Substitutions in a minibinder against a DUF1579 protein

The starting design is an 89-residue minibinder that sits against strands and loops of a DUF1579 domain-containing protein from Mesonia sp. K7. Structures and binding effects here are computed estimates, not measurements.

Target: MFSQSPCDTIEDYRRFDFWLGEWEVFSDGNKIAESSITLTKGNCGIIENYNPFNNAGGSSISYFDAADKKWKQEWVANGHVSHYVEPNHYTEGEMQLVAKHIDQKGNEFWLRMIYYYDKKQDSVRQLMERSTDNGVTWQKVFDGLYKRKTAN

Starting design: LSEVEKVLKKLQKIDSSVVAADKASDNIVVLAAFSGKLYFYDLEKGKVVKKVKLALQPEVYDFDAKALEPGDDNKFKVTIDGQVYYVEV

Predicted starting complex, target first:
Amino acid sequence: MFSQSPCDTIEDYRRFDFWLGEWEVFSDGNKIAESSITLTKGNCGIIENYNPFNNAGGSSISYFDAADKKWKQEWVANGHVSHYVEPNHYTEGEMQLVAKHIDQKGNEFWLRMIYYYDKKQDSVRQLMERSTDNGVTWQKVFDGLYKRKTAN
Amino acid sequence: LSEVEKVLKKLQKIDSSVVAADKASDNIVVLAAFSGKLYFYDLEKGKVVKKVKLALQPEVYDFDAKALEPGDDNKFKVTIDGQVYYVEV
């Protein structure tokens, strides 16, 4: 019997590790936030505390759900919870998560986050897109760049 | 396409983060962007007449815009992601 959990040894649980760390976040070349991203106790998930300069921000927990073999994220901010789920496809060096919403008027829309790891720069791009036709077409709504904070 | 939908698509060519629009008065369409901007489009002039940068980055899970009083083309109540803004154009 190993003393380590499956979260330490099974690759599926480590697929989002590239996002761990202390980050400055940029959009259109402007610093808009800082983010602190750490492992949960036991290493089975990832917590983000997102600290934008112009609002209260939010927090998330991201985790691999072994029951359906998908990554999931619960994003909590502004009195709202977004339930993100990895779609059926997988690309190494990327994490893709989709949340489905119904607005107050009953209109469905989807939000998609795509995280791209750049090994050379050791940076993460977060692309966010919105669909109002159930994922047939997508409109870019946010394009953020996470750069590692330098030590003070 | 409705008049509001035409304005929405027009503004999306300028700012792709524009995601919602509401006809707030007979003459004013209000649009919300994921980037935290509001646009006030004047249907008669055929152009944006006011922009507001919001203090938050909304996800636009709710959006409503209406004249503060019936028939008012200058003062608006805008609700976005549970926050209320009063704007004069």
């Amino acid at each position: 019997m190993f003393s380590q959990s499956p979260c330490d040894t099974i690759e599926d649980y480590r697929r989002f590790d590239f996002w761990l760390g202390e980050w400055e976040v940029f959009s259109d070349g402007n610093k808009i936030a800082e983010s602190s991203i750490t492992l949960t106790k036991g290493n089975c998930g990832i917590i983000e505390n997102y600290n934008p300069f112009n609002n209260a921000g939010g927090s998330s927990i991201s985790y691999f759900d072994a029951a359906d073999k998908k990554w999931k994220q619960e994003w909590v901010a502004n009195g709202h919870v977004s339930h993100y789920v990895e779609p059926n496809h997988y690309t190494e060096g990327e994490m893709q998560l989709v949340a489905k919403h119904i607005d107050q008027k009953g209109n469905e829309f989807w939000l998609r986050m795509i995280y791209y790891y750049d090994k050379k720069q050791d940076s993460v791009r977060q692309l966010m897109e919105r669909s109002t036709d159930n994922g047939v077409t997508w409109q870019k709504v946010f394009d953020g760049l996470y750069k590692r904070k330098t030590a003070n | 396409l409705s008049e509001v939908e035409k304005v929405l698509k027009k503004l999306q060519k300028i700012d792709s983060s524009v995601v919602a629009a509401d006809k707030a008065s007979d003459n004013i369409v209000v649009l919300a962007a994921f980037s935290g901007k509001l646009y006030f489009y004047d249907l008669e002039k055929g152009k944006v007449v006011k922009k507001v940068k919001l203090a938050l980055q909304p996800e636009v899970y709710d959006f409503d815009a209406k004249a503060l009083e019936p028939g008012d083309d200058n003062k608006f109540k805008v609700t976005i992601d549970g926050q209320v803004y009063y704007v004069e154009v």

The binder's Ser16, Val18 and Val19 make backbone hydrogen bonds to target Gln139 and Arg130. Its Phe34 rests on a hydrophobic patch, while residues 56 to 63 reach across to target Asn55, Trp75, His80 and Gln104. Each mutant is built from and compared with the working design, the best so far. Residues are the binder's unless marked as the target's.

Does binding get worse or better with S16E, F34L and F63I? Ser16 hydrogen-bonds to target Gln139 and Lys140, Phe34 covers target Leu111, Met128, Val141 and Phe142, and Phe63's backbone bonds to target Gln104.

Prediction: Much worse, most likely. The mutant cannot be placed reliably. Leucine may cover the hydrophobic patch less fully than a ring, though any of the substitutions could be responsible.

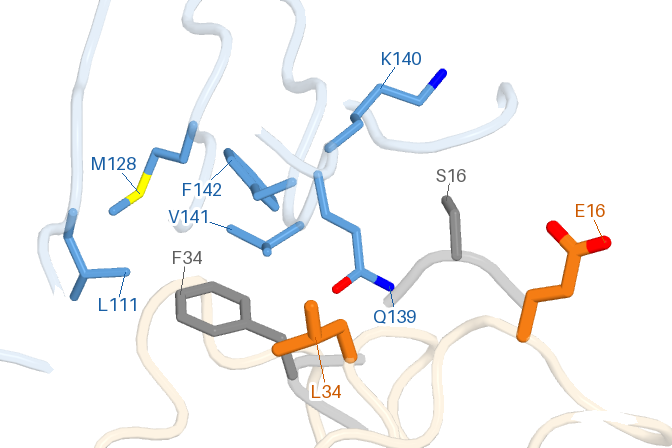
F34L and S16E near target Met128, Gln139 and Val141, with old side chains gray, new ones orange and target residues blue. Each close-up shows one of several predicted models, with close polar atoms joined by dashes; the description keeps to bonds found in a majority of the models.

Would a mutant with L56D and E59Q lose its grip? Loop residue Leu56 leans on target Asn55, and Glu59 hydrogen-bonds to target Trp75 and Ser82.

Prediction: No, its grip stays about the same, and neither substitution is kept. Asp56 still meets target Asn55, while Gln59 only grazes target Trp75 and Met128. A new hydrogen bond from Asp62 to the backbone of target Gln104 may offset the lost ones.

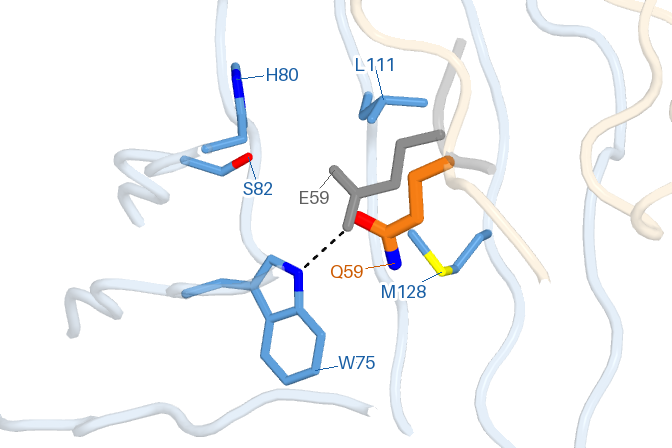
E59Q beside target Trp75, Ser82 and Met128.

Do L54S and Y61H compromise binding? Loop residue Leu54 only brushes target Asn54, while Tyr61 lies against target His80 and hydrogen-bonds to the backbone of target Asn78.

Prediction: No, binding is about level, so the working design stands. Ser54 stays peripheral. His61 loses the hydrogen bond but meets target His80, His101 and Phe109, suggesting that another ring can serve here.

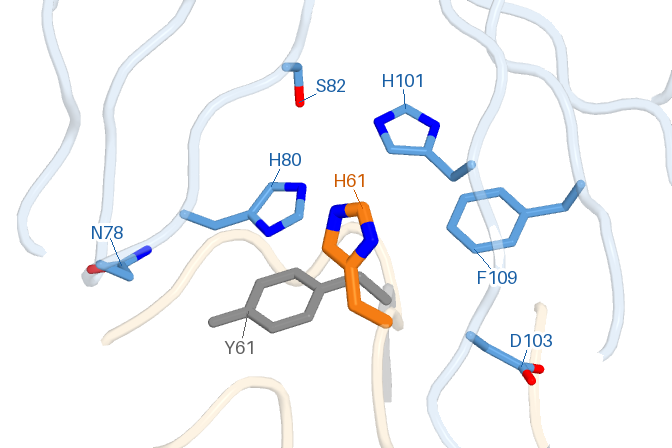
Y61H among target Asn78, His80, His101 and Phe109.

Do L56I and Y61W reduce binding? Leu56 contacts target Asn55, and Tyr61 contacts target Asn78 and His80.

Prediction: No, binding roughly holds, and the mutant is set aside. Ile56 shifts to target Asn78, and Trp61 keeps only target His80. Ala55 and Glu59 gain hydrogen bonds while Ser16 loses one, changes that may cancel out.

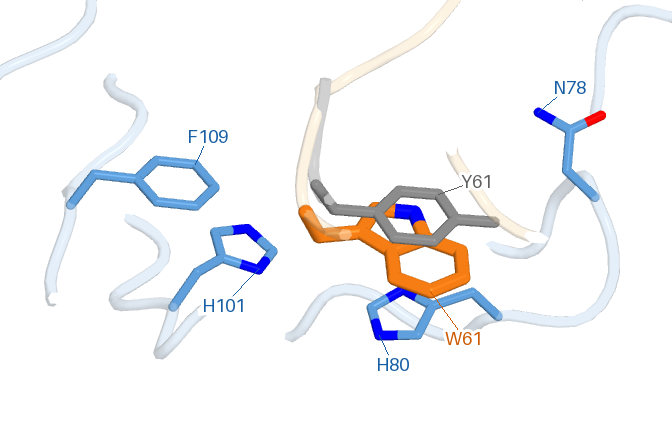
Y61W near target Asn78 and His80.

Is binding worse or better with V18R, F34Q and V60I? Val18 bonds through its backbone to target Gln139, Phe34 covers the hydrophobic patch, and Val60 skims target Phe109 and Arg130.

Prediction: Far worse, most likely, with no dependable placement. Polar glutamine seems a poor partner for the patch, but its effect cannot be separated from the others.

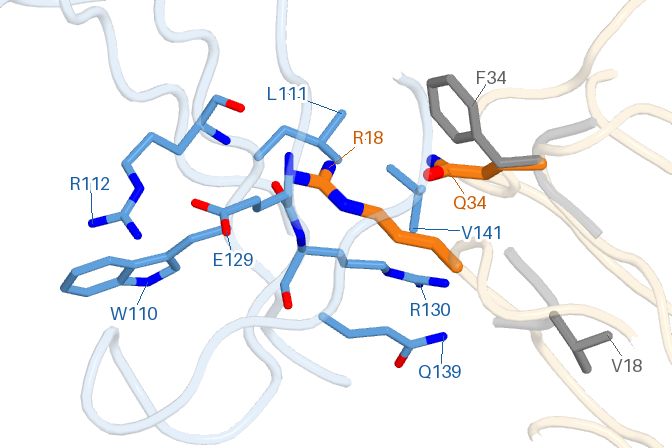
V18R and F34Q overlaid on the working design's pose, near target Leu111, Arg130, Gln139 and Val141.

Would S17E, D22Y and D81F loosen the binder's grip? Ser17 sits against target Val141, Asp22 on the first strand forms a salt bridge with target Lys105, and Asp81 grazes target Asn78.

Prediction: Yes, greatly, and the binder's position becomes uncertain. Tyrosine cannot keep the salt bridge, and glutamate brings bulk and charge next to a valine. Either could contribute.

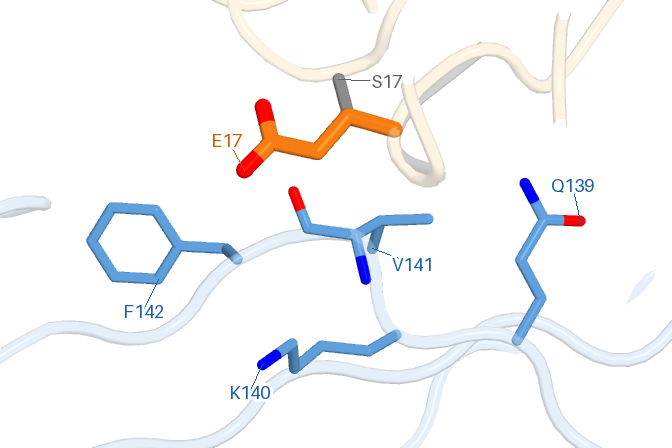
S17E overlaid on the working design's pose, beside target Lys140 and Val141.

Is binding compromised by V18N, F34M and L54A? Val18's backbone bonds to target Gln139, Phe34 spans the hydrophobic patch, and Leu54 brushes target Asn54.

Prediction: Yes, binding is weaker. Asn18 and Ala54 preserve the old contacts, but Met34 retains only target Val141. Reduced coverage of the patch is the likeliest cost, despite new contacts from Ala55, Gln57 and Pro58.

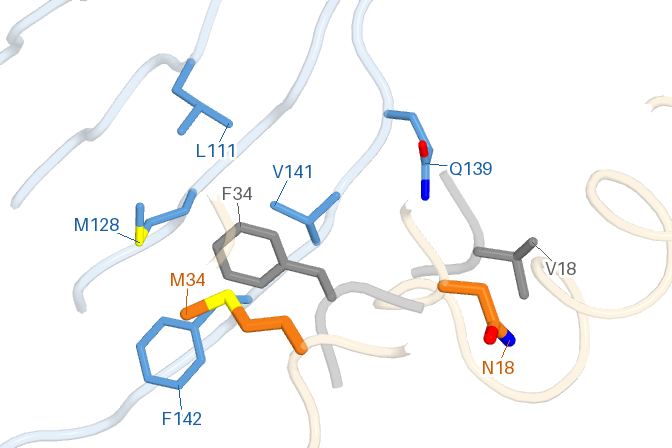
F34M and V18N near target Met128, Gln139, Val141 and Phe142.

Do S17Q and V60L reduce binding? Both sites are in loops, with Ser17 against target Val141 and Val60 just reaching target Phe109 and Arg130.

Prediction: Yes, sharply, and no trustworthy complex emerges. Each position has now been enlarged in two heavily penalized mutants, so space may be tight at one or both.

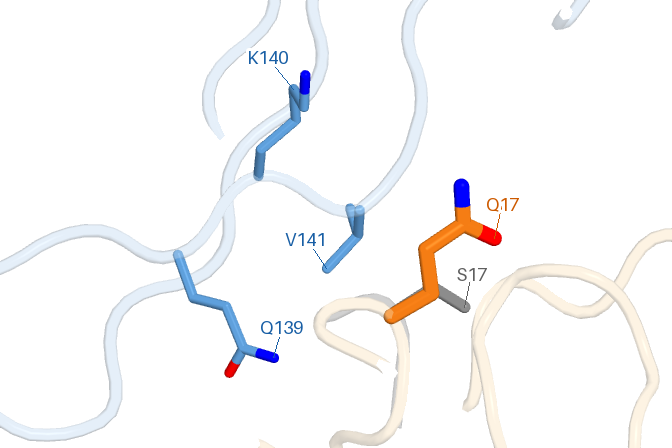
S17Q beside target Gln139, Lys140 and Val141.

Does binding get worse or better with F34I, Q57K and D62N? Phe34 lies on the patch, Gln57 lightly touches target Ile32, Tyr50 and Asn55, and strand residue Asp62 rests on target Gln104.

Prediction: Much worse, most likely, leaving the arrangement unresolved. Branched isoleucine may fit the patch poorly, though both other substitutions alter charge and could matter too.

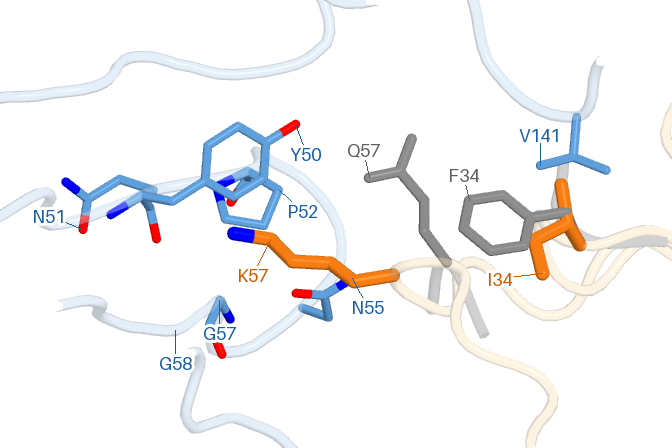
Q57K and F34I overlaid on the working design's pose, near target Tyr50, Asn55 and Val141.

Would a mutant with L56K and Q57N lose its grip? Leu56 leans on target Asn55, and Gln57 skims that residue along with target Ile32 and Tyr50.

Prediction: Yes, its grip loosens drastically, and its placement is unreliable. Such light contacts do not explain the loss. Glutamine's reach may matter, or lysine may be unwelcome in this loop.

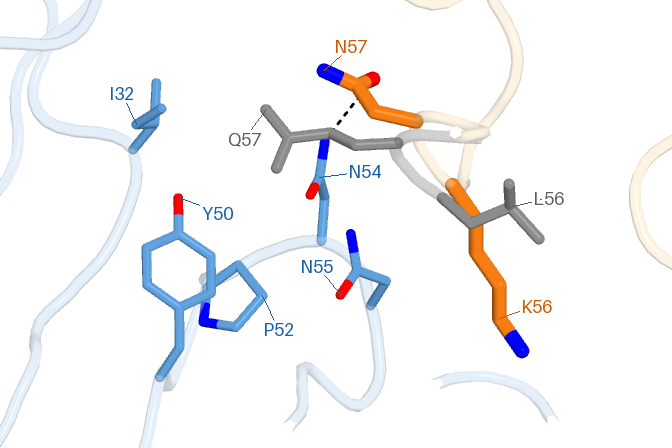
Q57N and L56K near target Ile32, Tyr50 and Asn55.

Do L56D and V87L compromise binding? Leu56 lies against target Asn55, while strand residue Val87 has no lasting target contact.

Prediction: They don't; they strengthen it, and this mutant becomes the working design. Asp56 makes a backbone hydrogen bond to target Asn55, and Leu87 stays off the interface. Asp62 and Phe63 gain contacts along target residues 103 to 105, and Tyr61 now sits among the target's rings. Aspartate may suit the asparagine-rich target loop, but L56D brought no gain alongside E59Q, so the credit belongs to the pair.

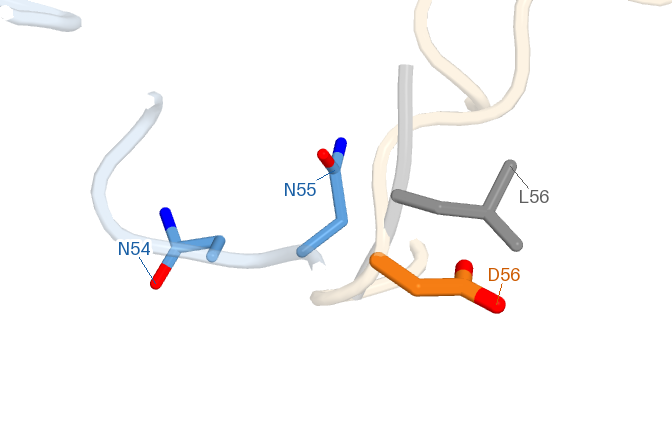
L56D beside target Asn54 and Asn55.

Do D15E and Y61F reduce binding? Loop residue Asp15 makes no lasting target contact. Tyr61 nestles among target His80, His101, Phe109 and Leu111 and hydrogen-bonds to target Ser82.

Prediction: Yes, they reduce it, and neither is kept. Phe61 preserves the packing but lacks the hydroxyl that bonded to target Ser82, and Phe63 loses its backbone bond to target Lys105. Glu15 stays clear of the target, yet an indirect effect cannot be excluded.

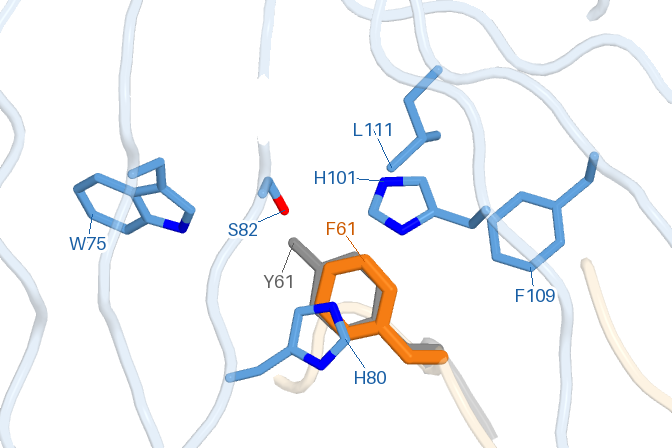
Y61F among target His80, Ser82, His101, Phe109 and Leu111.

Is binding worse or better with A55M and D62T? Ala55 grazes target Asn54. Asp62 lies along target Asp103 and Gln104, hydrogen-bonding to the latter's backbone.

Prediction: Far worse, most likely. Met55 reaches target Asn55, but Thr62 only rests on target Gln104, without the hydrogen bond. Gln12 and Val19 lose hydrogen bonds and Asp22 its salt bridge, suggesting that the whole binder shifts.

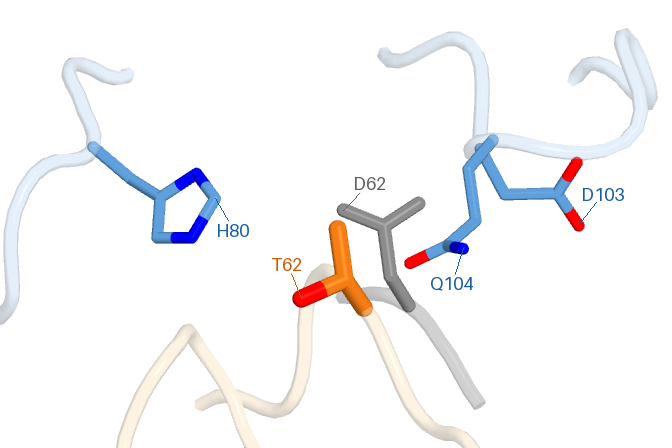
D62T beside target Asp103 and Gln104.

Would F34Y, D62N and D64E loosen the grip? Phe34 now covers target Met128, Val141 and Phe142, Asp62 bonds to target Gln104, and Asp64 brushes target Gln104 and Lys105.

Prediction: Yes, severely, with no convincing fit. These substitutions look conservative, but a hydroxyl may be costly on the hydrophobic patch, and position 62 may need its charge.

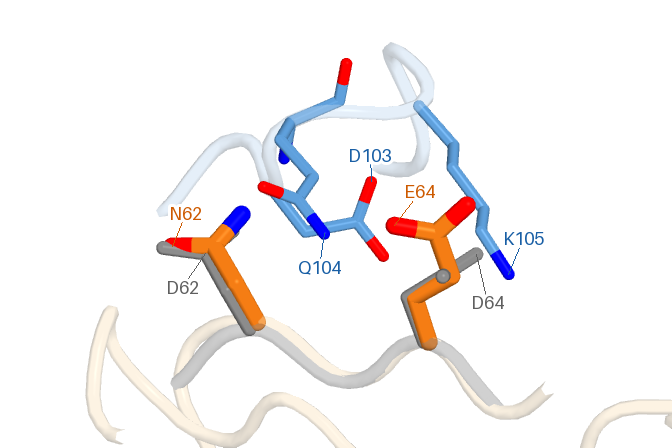
D62N and D64E overlaid on the working design's pose, beside target Asp103, Gln104 and Lys105.

Is binding compromised by L11I, P58M and Y61F? Leu11 in the helix and Pro58 in a loop have no lasting target contacts. Tyr61 sits among the target's rings and bonds to target Ser82.

Prediction: It isn't; it is stronger, and all three substitutions are kept. Ile11 and Met58 make no lasting contacts either, and Phe61 retains the packing. Phe34 trades target Phe142 for Leu111, Asp56 moves to target Ile32 and Asn54, and Phe63 loses its bond to target Lys105. Since Y61F lost ground with D15E, its companions probably matter, perhaps because removing proline lets the loop resettle.

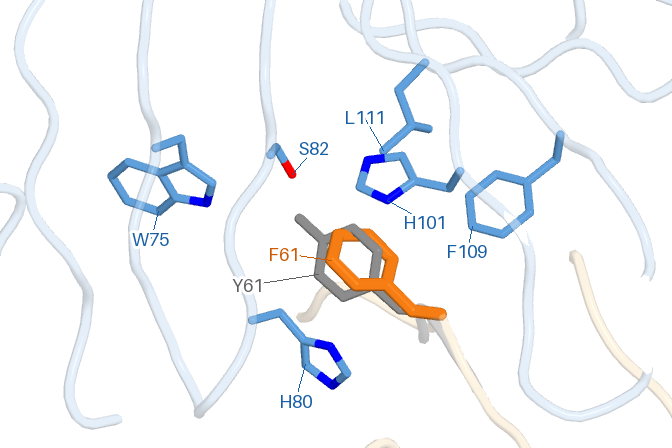
Y61F with target Trp75, His80, His101, Phe109 and Leu111.

The best design overall carries L11I, L56D, P58M, Y61F and V87L. It is predicted to bind far better than the start, and its interface is modelled with confidence.

Final design: LSEVEKVLKKIQKIDSSVVAADKASDNIVVLAAFSGKLYFYDLEKGKVVKKVKLADQMEVFDFDAKALEPGDDNKFKVTIDGQVYYLEV

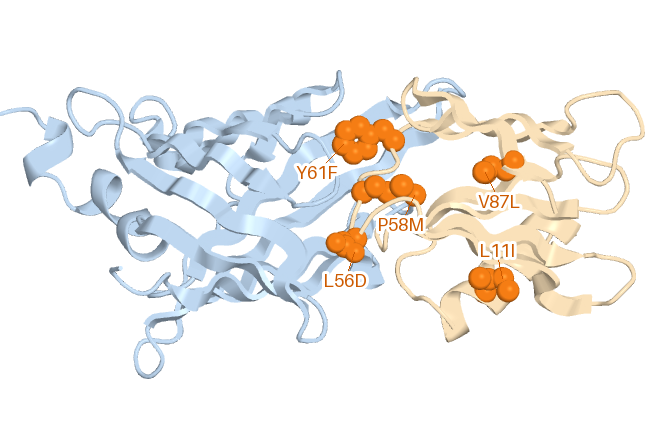
The final complex, target pale blue and binder pale orange, with side chains that differ from the start as orange spheres.

For this target, the predictions favor phenylalanine at binder position 34, over target Leu111, Met128 and Val141, and a ring at 61, among target His80, His101, Phe109 and Leu111. They favor backbone hydrogen bonds from residues 16, 18 and 19 to target Gln139 and Arg130, with a small serine at 17. Polar side chains complete the interface: Asp22 pairs with target Lys105, Asp56 with target Asn54, Gln57 with target Tyr50, Glu59 with target Trp75, and Asp62 with the backbone of target Gln104.

The predictions discourage replacing Phe34, Gln57 or Asp62, and enlarging Ser17 or Val60. Every mutant combines substitutions, however, so these cautions rest on recurring patterns rather than isolated effects.